User: The target is a DsrE/DsrF-like family protein: MKKLLTTSVLAVALMSPMMVSASEAVDKVLITLTSSEQQTRGMAMVLGNMMQAKGAKVSVLLCDTAGDMALKGHTSEPLKPKDVTPEQLMQKLISGGAKVDVCALYLPNKGVGTDALLSGIGAAKPPVMAAALIDADTRVFNF

The starting antibody Fv, numbered sequentially along each chain, is: VH: EVTLKESGPALVKPTQTLTLTCTFSGFSLSAALVRVGWIRQPPGKALEWLANIDAKDHKSYNPSLKNRLTISKDTSKNQVVLTMTNMDPVDTATYYCARETDFTFDVWGQGTMVTVSS VL: DIQMTQSPSSLSASVGDRVTITCLASEDIYDLLAWYQQKPGKAPKLLIYAASKLQSGVPSRFSGSGSGTDYTLTISSLQPEDFATYYCQQGWSNPTTFGGGTKVEIK

Predicted complex (target, then binder):
Amino acid sequence: MKKLLTTSVLAVALMSPMMVSASEAVDKVLITLTSSEQQTRGMAMVLGNMMQAKGAKVSVLLCDTAGDMALKGHTSEPLKPKDVTPEQLMQKLISGGAKVDVCALYLPNKGVGTDALLSGIGAAKPPVMAAALIDADTRVFNF
Amino acid sequence: EVTLKESGPALVKPTQTLTLTCTFSGFSLSAALVRVGWIRQPPGKALEWLANIDAKDHKSYNPSLKNRLTISKDTSKNQVVLTMTNMDPVDTATYYCARETDFTFDVWGQGTMVTVSS
Amino acid sequence: DIQMTQSPSSLSASVGDRVTITCLASEDIYDLLAWYQQKPGKAPKLLIYAASKLQSGVPSRFSGSGSGTDYTLTISSLQPEDFATYYCQQGWSNPTTFGGGTKVEIK
Repeated sequence: MKKLLTTSVLAVALMSPMMVSASEAVDKVLITLTSSEQQTRGMAMVLGNMMQAKGAKVSVLLCDTAGDMALKGHTSEPLKPKDVTPEQLMQKLISGGAKVDVCALYLPNKGVGTDALLSGIGAAKPPVMAAALIDADTRVFNF
Repeated sequence: EVTLKESGPALVKPTQTLTLTCTFSGFSLSAALVRVGWIRQPPGKALEWLANIDAKDHKSYNPSLKNRLTISKDTSKNQVVLTMTNMDPVDTATYYCARETDFTFDVWGQGTMVTVSS
Repeated sequence: DIQMTQSPSSLSASVGDRVTITCLASEDIYDLLAWYQQKPGKAPKLLIYAASKLQSGVPSRFSGSGSGTDYTLTISSLQPEDFATYYCQQGWSNPTTFGGGTKVEIK
């Protein structure tokens, strides 16, 4: 699919890899979220939902205190203007097919097991995370 | 299969408190960005949003009516309840409950007409 | 509060006509706009969400367009069952607000 579109760039036969395709949407997006700040968490999830609505395959990695968003019973304050929480936006993103995991260090340092996580959220393994971060077809955003 | 139905009095006297119950079926409030909301429509006039509530008991109210409105839910009965204090003839309207999904009202109850008069 | 201004307030049209209704938001609503159809004595029915997405079960003659503050509902070929009042609604900011309505009548 991407290759067909890049050859349509066409003339492209010899290809300028750096023209990164202002004409093409990115297929895959990885959002890494480490922030403890409510608005940063909220905006990361807003952008994740918007990118998914535009057809991107979105994955989310929750690290450090942001891993708390994945816990059963976690609550946070709704954000204006629609009075929605980052956790509600995250669940919307999951319902649209996004994969959400906590970082491998989260559970042991939090002192809980996978049974403490919301349904559908797991722990990413370091080799899988590293492969996603260096994948040429994945755009990575750090929040 | 998703339904909502409003119930409550058809006639209320000025200064009384209106209590409306929305009984719903075919969906869960636990789904992401799902709420139950209340909207009213005076005869021949536009729709006015009143309040909503989600599974976590987050509540939002129209600021123009905030001091008069209370919304609550009874999850065991699949019910959402709206109370509105100090009713006045200008509050005469059809009152709807509706499912809010992704900030849009995708399923509505049939509405209940509430007349406020002496 | 975000005010929604619909125009026209009413229109007369014949079966088969192309009908266009506009909705103006007082500030950007980021495509969080819905359109509803309401027939006398009935509850509103969702037609379009997210400015341009067709609700399941709604005929394809209905379409939505626009961005920013300016949005449009189009009925490409008006049918007898389309004579109704139409409302827009912004979902960006609480209180969520509705336009004043557009009544579509038989010419």

Advisor: All structures and binding outcomes here are computational estimates, and none has been measured.

User: In the first trial, does light-chain W92Y improve binding to the target?

Advisor: No, it is predicted to be a large regression. Light-chain Trp92, in CDR-L3, rests against target Pro81. The smaller tyrosine ring may cover that proline less well, but the variant has no reliable pose, so the cause is uncertain. The starting design remains the parent, the best design so far.

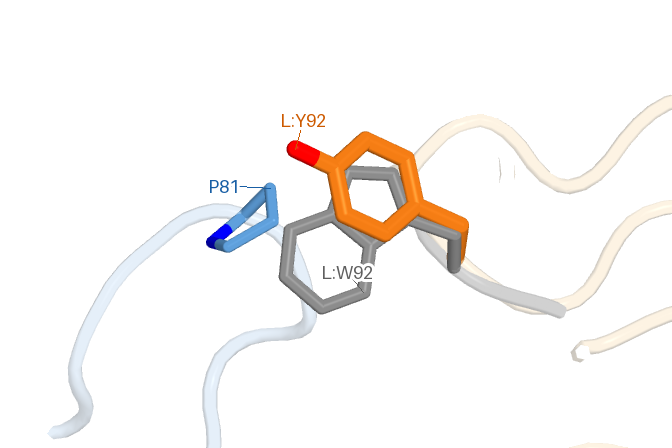
Light-chain W92Y laid onto the parent's pose, with the old side chain gray, the new one orange and target Pro81 blue. Here and below, any dashes link polar atoms that lie close in one sampled model; the description keeps to bonds found in a majority of the models.

User: True or false: heavy-chain K56E with light-chain L32E makes a weaker binder.

Advisor: False, predicted binding becomes much stronger. In CDR-H2, heavy-chain Lys56 only grazes target His74, whereas glutamate lies against target Thr75 and hydrogen-bonds to target Gln88. In CDR-L1, light-chain Leu32 has no lasting contact, whereas glutamate packs against target Lys82 and forms a salt bridge with it. Heavy-chain Arg35 also gains a bond to Gln88, and Lys82 trades its contacts with light-chain Asn94 for packing against light-chain Trp92. The new polar pairings probably help, though neither substitution can be credited alone. Both carry forward.

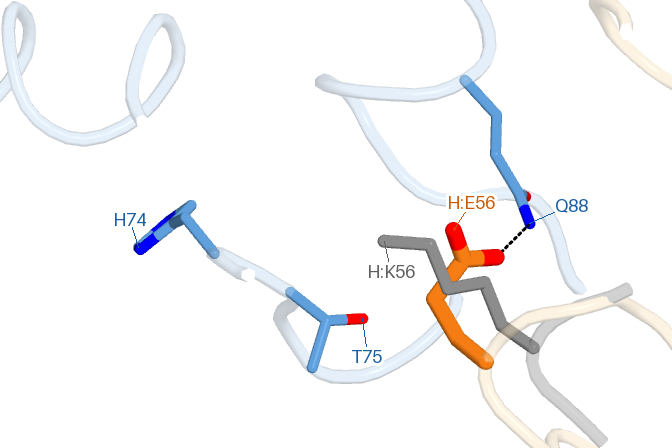
Heavy-chain K56E with target His74, Thr75 and Gln88.

User: Briefly: heavy-chain E56M plus light-chain E32L, and binding?

Advisor: The pair greatly impairs it in the predictions. Heavy-chain Met56 still touches target Thr75 but lacks the hydrogen bond to target Gln88, which also loses its bond to heavy-chain Arg35. Restoring light-chain Leu32 removes the salt bridge to target Lys82. This suggests that hydrophobic side chains cannot stand in for both glutamates. The parent stays.

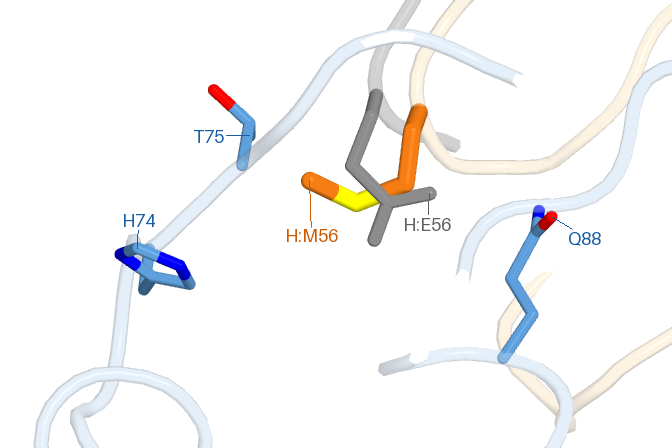
Heavy-chain E56M with target His74, Thr75 and Gln88.

User: Is binding gained or reduced with heavy-chain E56T and F103E?

Advisor: Sharply reduced, as modelled. The substitutions replace heavy-chain Glu56, a partner of target Thr75 and Gln88, and heavy-chain Phe103, whose ring in CDR-H3 lies against target Lys82 and Val84. Shortening one and putting a charge in place of the other could each be costly, but there is no dependable pose to show how. Neither is kept.

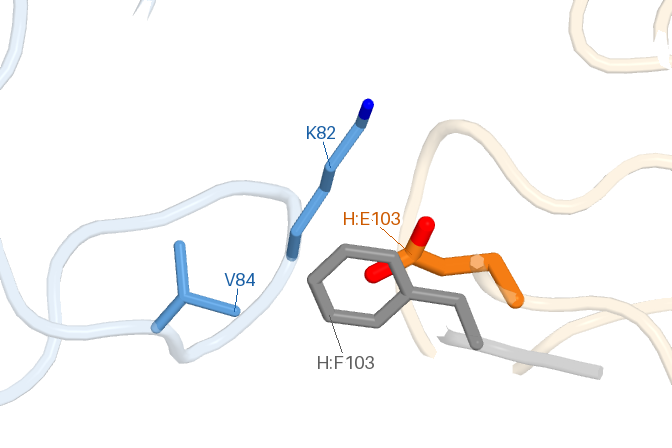
Heavy-chain F103E with target Lys82 and Val84.

User: What happens to binding when the binder carries heavy-chain L33Q and light-chain S93T?

Advisor: It is expected to deteriorate greatly. Heavy-chain Leu33, in CDR-H1, nestles against target Gln88 and Lys92, while light-chain Ser93, in CDR-L3, only brushes target Pro81. Losing leucine's nonpolar packing is a plausible cause, but the substitutions come together and the variant cannot be placed with confidence. The parent is unchanged.

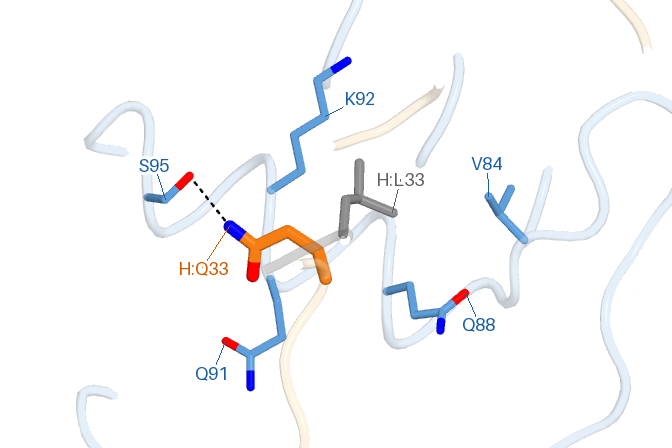
Heavy-chain L33Q with target Val84, Gln88, Gln91, Lys92 and Ser95.

User: Hypothetically, would light-chain W92E make this binder worse or better?

Advisor: Better, by prediction. Light-chain Trp92 packs against target Pro81 and Lys82, and glutamate exchanges that packing for a salt bridge to the lysine. With light-chain Glu32 already there, the lysine's positive tip now has acidic partners from both CDR-L1 and CDR-L3, which apparently outweighs losing the ring. This variant becomes the parent.

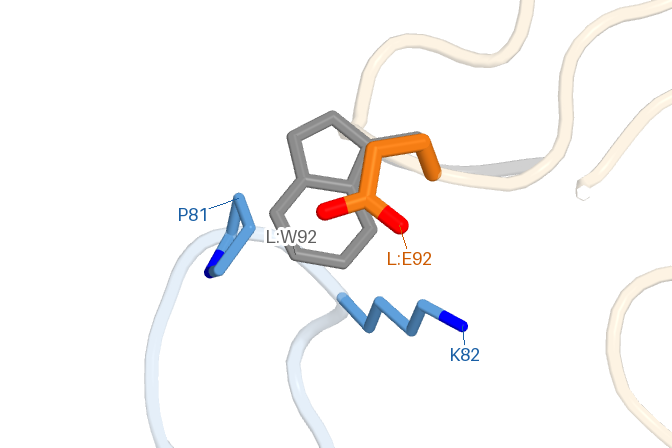
Light-chain W92E with target Pro81 and Lys82.

User: Does the heavy-chain F103N variant represent an improvement in binding?

Advisor: No, it is a computed regression. Heavy-chain Phe103 presses against target Lys82 and Val84, which asparagine hardly reaches. A short polar side chain seems a poor match for valine and the hydrocarbon stretch of lysine. The parent keeps its phenylalanine.

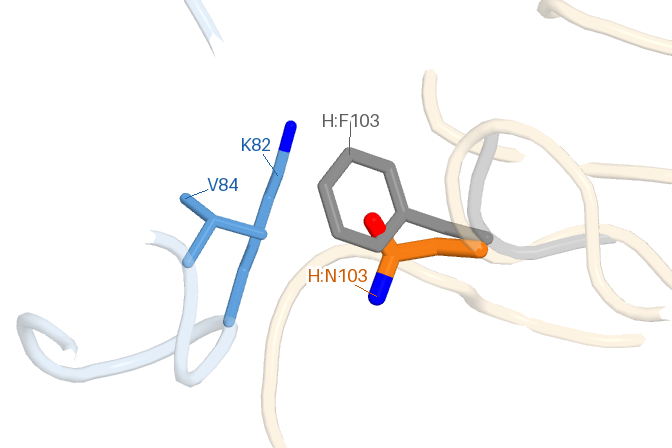
Heavy-chain F103N with target Lys82 and Val84.

User: True or false: heavy-chain H58R weakens binding to the target.

Advisor: True, it is predicted to become weaker. Heavy-chain His58, in CDR-H2, hydrogen-bonds to the backbone of target Ser76 and sits against target Pro78. Arginine contacts target Thr85 instead, and heavy-chain Ser60 loses its bond to target Asp83. The compact ring probably fits this target loop better than a long, flexible side chain. Histidine stays.

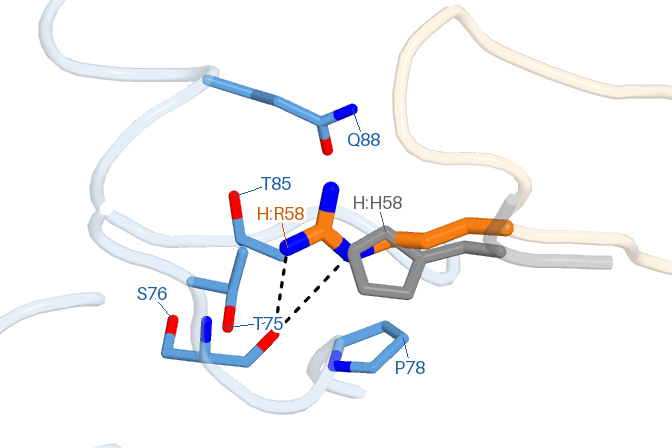
Heavy-chain H58R with target Thr75, Ser76, Pro78, Thr85 and Gln88.

User: Briefly: heavy-chain F103D and binding?

Advisor: It severely impairs modelled binding. Aspartate forms a salt bridge with target Lys82 but gives up phenylalanine's packing against that lysine and target Val84. The lysine already pairs with light-chain Glu32 and Glu92, so another acid may crowd negative charge while leaving nonpolar surface uncovered. A new salt bridge need not repay the contact it replaces. The parent stands.

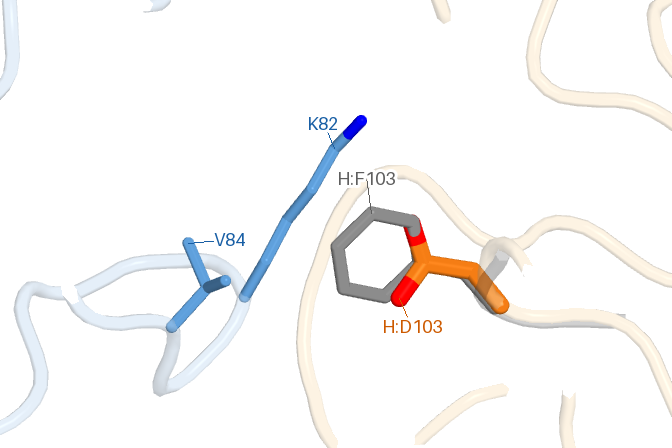
Heavy-chain F103D with target Lys82 and Val84.

User: Is binding gained or reduced with heavy-chain F103I and light-chain E92N?

Advisor: Greatly reduced, according to the predictions. Heavy-chain Ile103 keeps contact with target Lys82 but, unlike phenylalanine, misses target Val84. Light-chain Asn92 is neutral, loses the salt bridge and only skims target Pro81 and Lys82. Both losses may matter, and this trial cannot apportion them. Neither substitution carries forward.

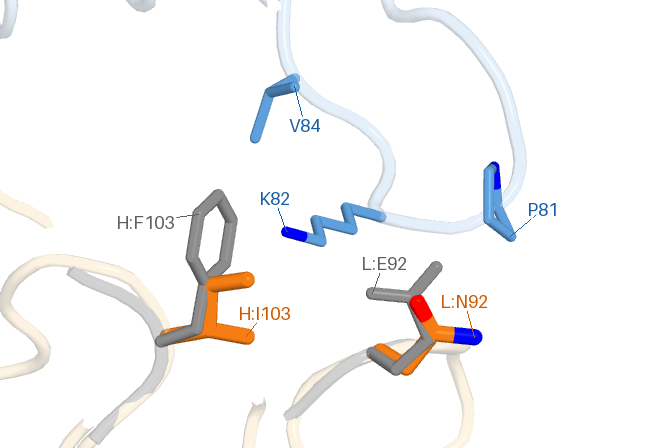
Heavy-chain F103I and light-chain E92N with target Pro81, Lys82 and Val84.

User: What happens to binding with heavy-chain D102W and F103Q?

Advisor: It is expected to deteriorate. Heavy-chain Asp102, in CDR-H3, packs against target Lys92 and forms a salt bridge with it. Tryptophan spreads across target Val84, Leu89 and Lys92 but cannot pair with the charge. Heavy-chain Gln103 touches target Lys82 without phenylalanine's contact with Val84. The tryptophan's broader packing apparently fails to cover the combined losses, and the parent is retained.

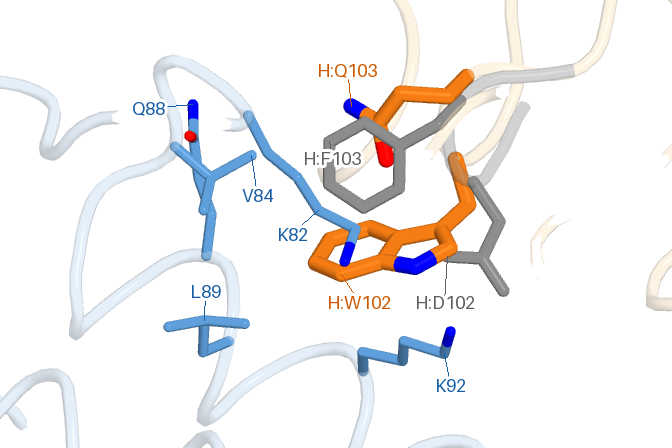
Heavy-chain D102W and F103Q with target Lys82, Val84, Gln88, Leu89 and Lys92.

User: Would heavy-chain F103E with light-chain S93V make binding worse or better?

Advisor: Much worse, as computed. Light-chain Val93 settles against target Pro81, which serine only brushes, but heavy-chain Glu103 scarcely meets target Lys82 and Val84, where phenylalanine packs. Heavy-chain Asp102 also loses its salt bridge to target Lys92. The single substitutions of heavy-chain Phe103 make the missing ring a likely contributor, though the valine's own effect is unknown. Both are dropped.

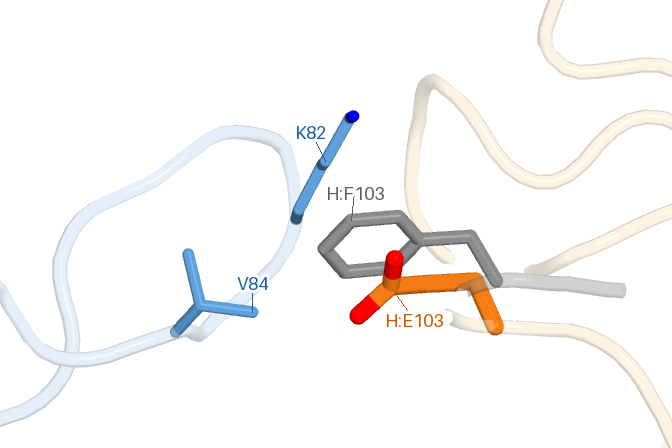
Heavy-chain F103E with target Lys82 and Val84.

User: Do heavy-chain R35Y and S60H together improve binding?

Advisor: No, the prediction is a regression. Heavy-chain Arg35, in CDR-H1, hydrogen-bonds to target Gln88 and the backbone of target Asp83, while tyrosine keeps only the Gln88 bond. In CDR-H2, heavy-chain Ser60 bonds to Asp83, and histidine bonds to that residue's backbone instead. Heavy-chain His58 also leaves target Ser76 and Pro78 for Gln88, suggesting a poorer fit along the target loop. The parent stays.

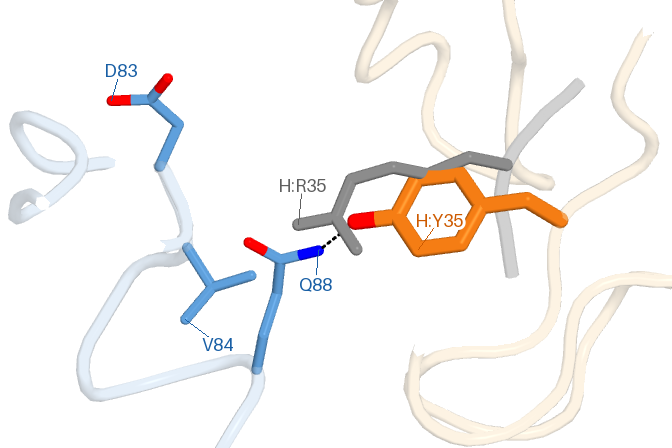
Heavy-chain R35Y with target Asp83, Val84 and Gln88.

User: True or false: heavy-chain A32V with T104K makes a weaker binder.

Advisor: False, it is predicted to bind more strongly. Heavy-chain Ala32, in CDR-H1, touches Gln91 on the target helix, and the larger valine reaches target Lys92 as well. Heavy-chain position 104, in CDR-H3, has no persistent target contact as either threonine or lysine. Light-chain Glu32 loses its packing against target Lys82 but keeps the salt bridge. Fuller coverage of the helix may explain the gain, although an indirect effect of T104K cannot be excluded. Both join the parent.

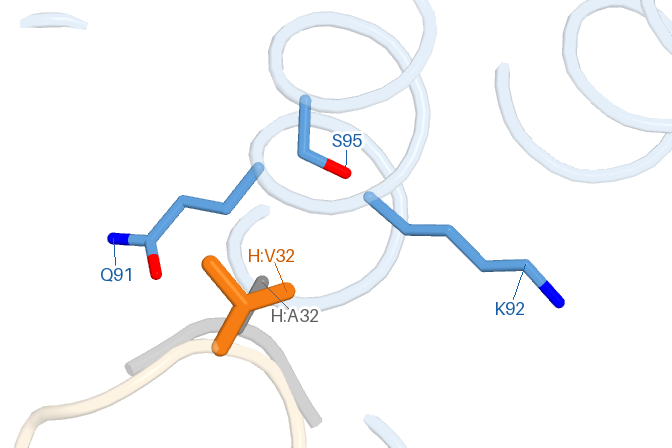
Heavy-chain A32V with target Gln91, Lys92 and Ser95.

User: Briefly: heavy-chain R35Y alone, and binding?

Advisor: It impairs predicted binding. Tyrosine again holds target Gln88 but loses arginine's bond to the backbone of target Asp83. Light-chain Glu32 regains packing against target Lys82 and light-chain Asn94 bonds to that lysine's backbone, without making up the difference. Arginine's several hydrogen-bond donors probably suit a site between the target's loop and helix. The parent keeps it.

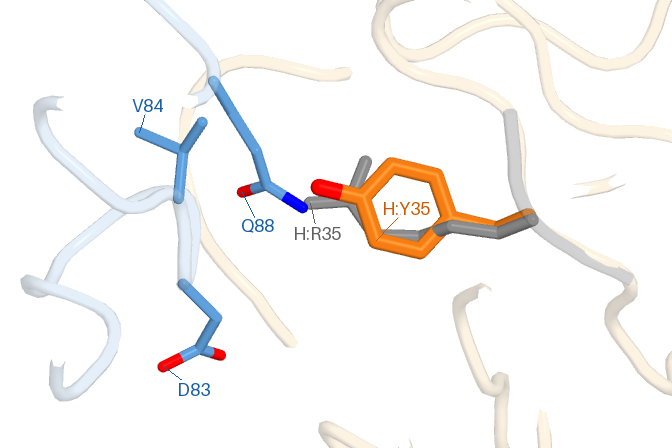
Heavy-chain R35Y with target Asp83, Val84 and Gln88.

User: Which design ranks best overall?

Advisor: The current parent, which is predicted to bind far better than the start and has a confidently modelled interface. It carries heavy-chain A32V, K56E and T104K with light-chain L32E and W92E.

Its sequence is: VH: EVTLKESGPALVKPTQTLTLTCTFSGFSLSAVLVRVGWIRQPPGKALEWLANIDAEDHKSYNPSLKNRLTISKDTSKNQVVLTMTNMDPVDTATYYCARETDFKFDVWGQGTMVTVSS VL: DIQMTQSPSSLSASVGDRVTITCLASEDIYDELAWYQQKPGKAPKLLIYAASKLQSGVPSRFSGSGSGTDYTLTISSLQPEDFATYYCQQGESNPTTFGGGTKVEIK

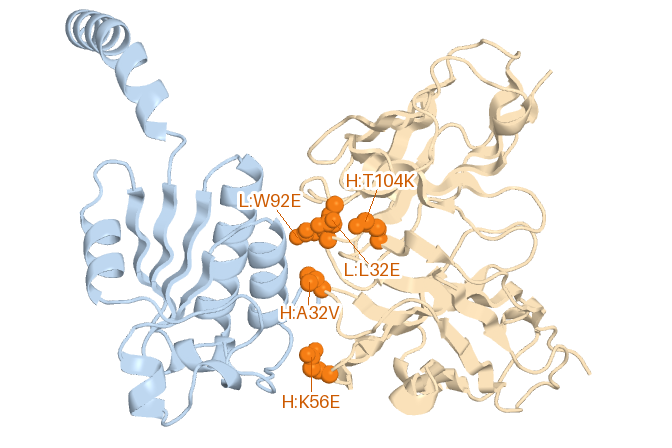
The whole final complex, with the target pale blue, the binder pale orange and side chains that differ from the start as orange spheres.

User: What does this target want from a binder?

Advisor: The predictions favor acidic partners for its lysines: light-chain Glu32 and Glu92 for target Lys82, and heavy-chain Asp102 for target Lys92. Beside these they favor nonpolar packing, with the ring of heavy-chain Phe103 over target Lys82 and Val84, and heavy-chain Val32 and Leu33 along the target helix at Gln88, Gln91 and Lys92.

They also favor a polar network. Heavy-chain Arg35 links target Asp83 and Gln88, supported by heavy-chain Asp54 at Gln88 and by heavy-chain Ser60 and light-chain Asn94 at Asp83. Heavy-chain His58 fits target Ser76 and Pro78, and heavy-chain Glu56 lies against target Thr75.

The preferences for light-chain Glu92 and heavy-chain Arg35, His58 and Phe103 rest on single substitutions, and the others only on paired substitutions or contacts. The predictions argue against a polar or acidic residue at heavy-chain 103, even one that adds a salt bridge, against arginine at heavy-chain 58, and against tyrosine at heavy-chain 35 or light-chain 92.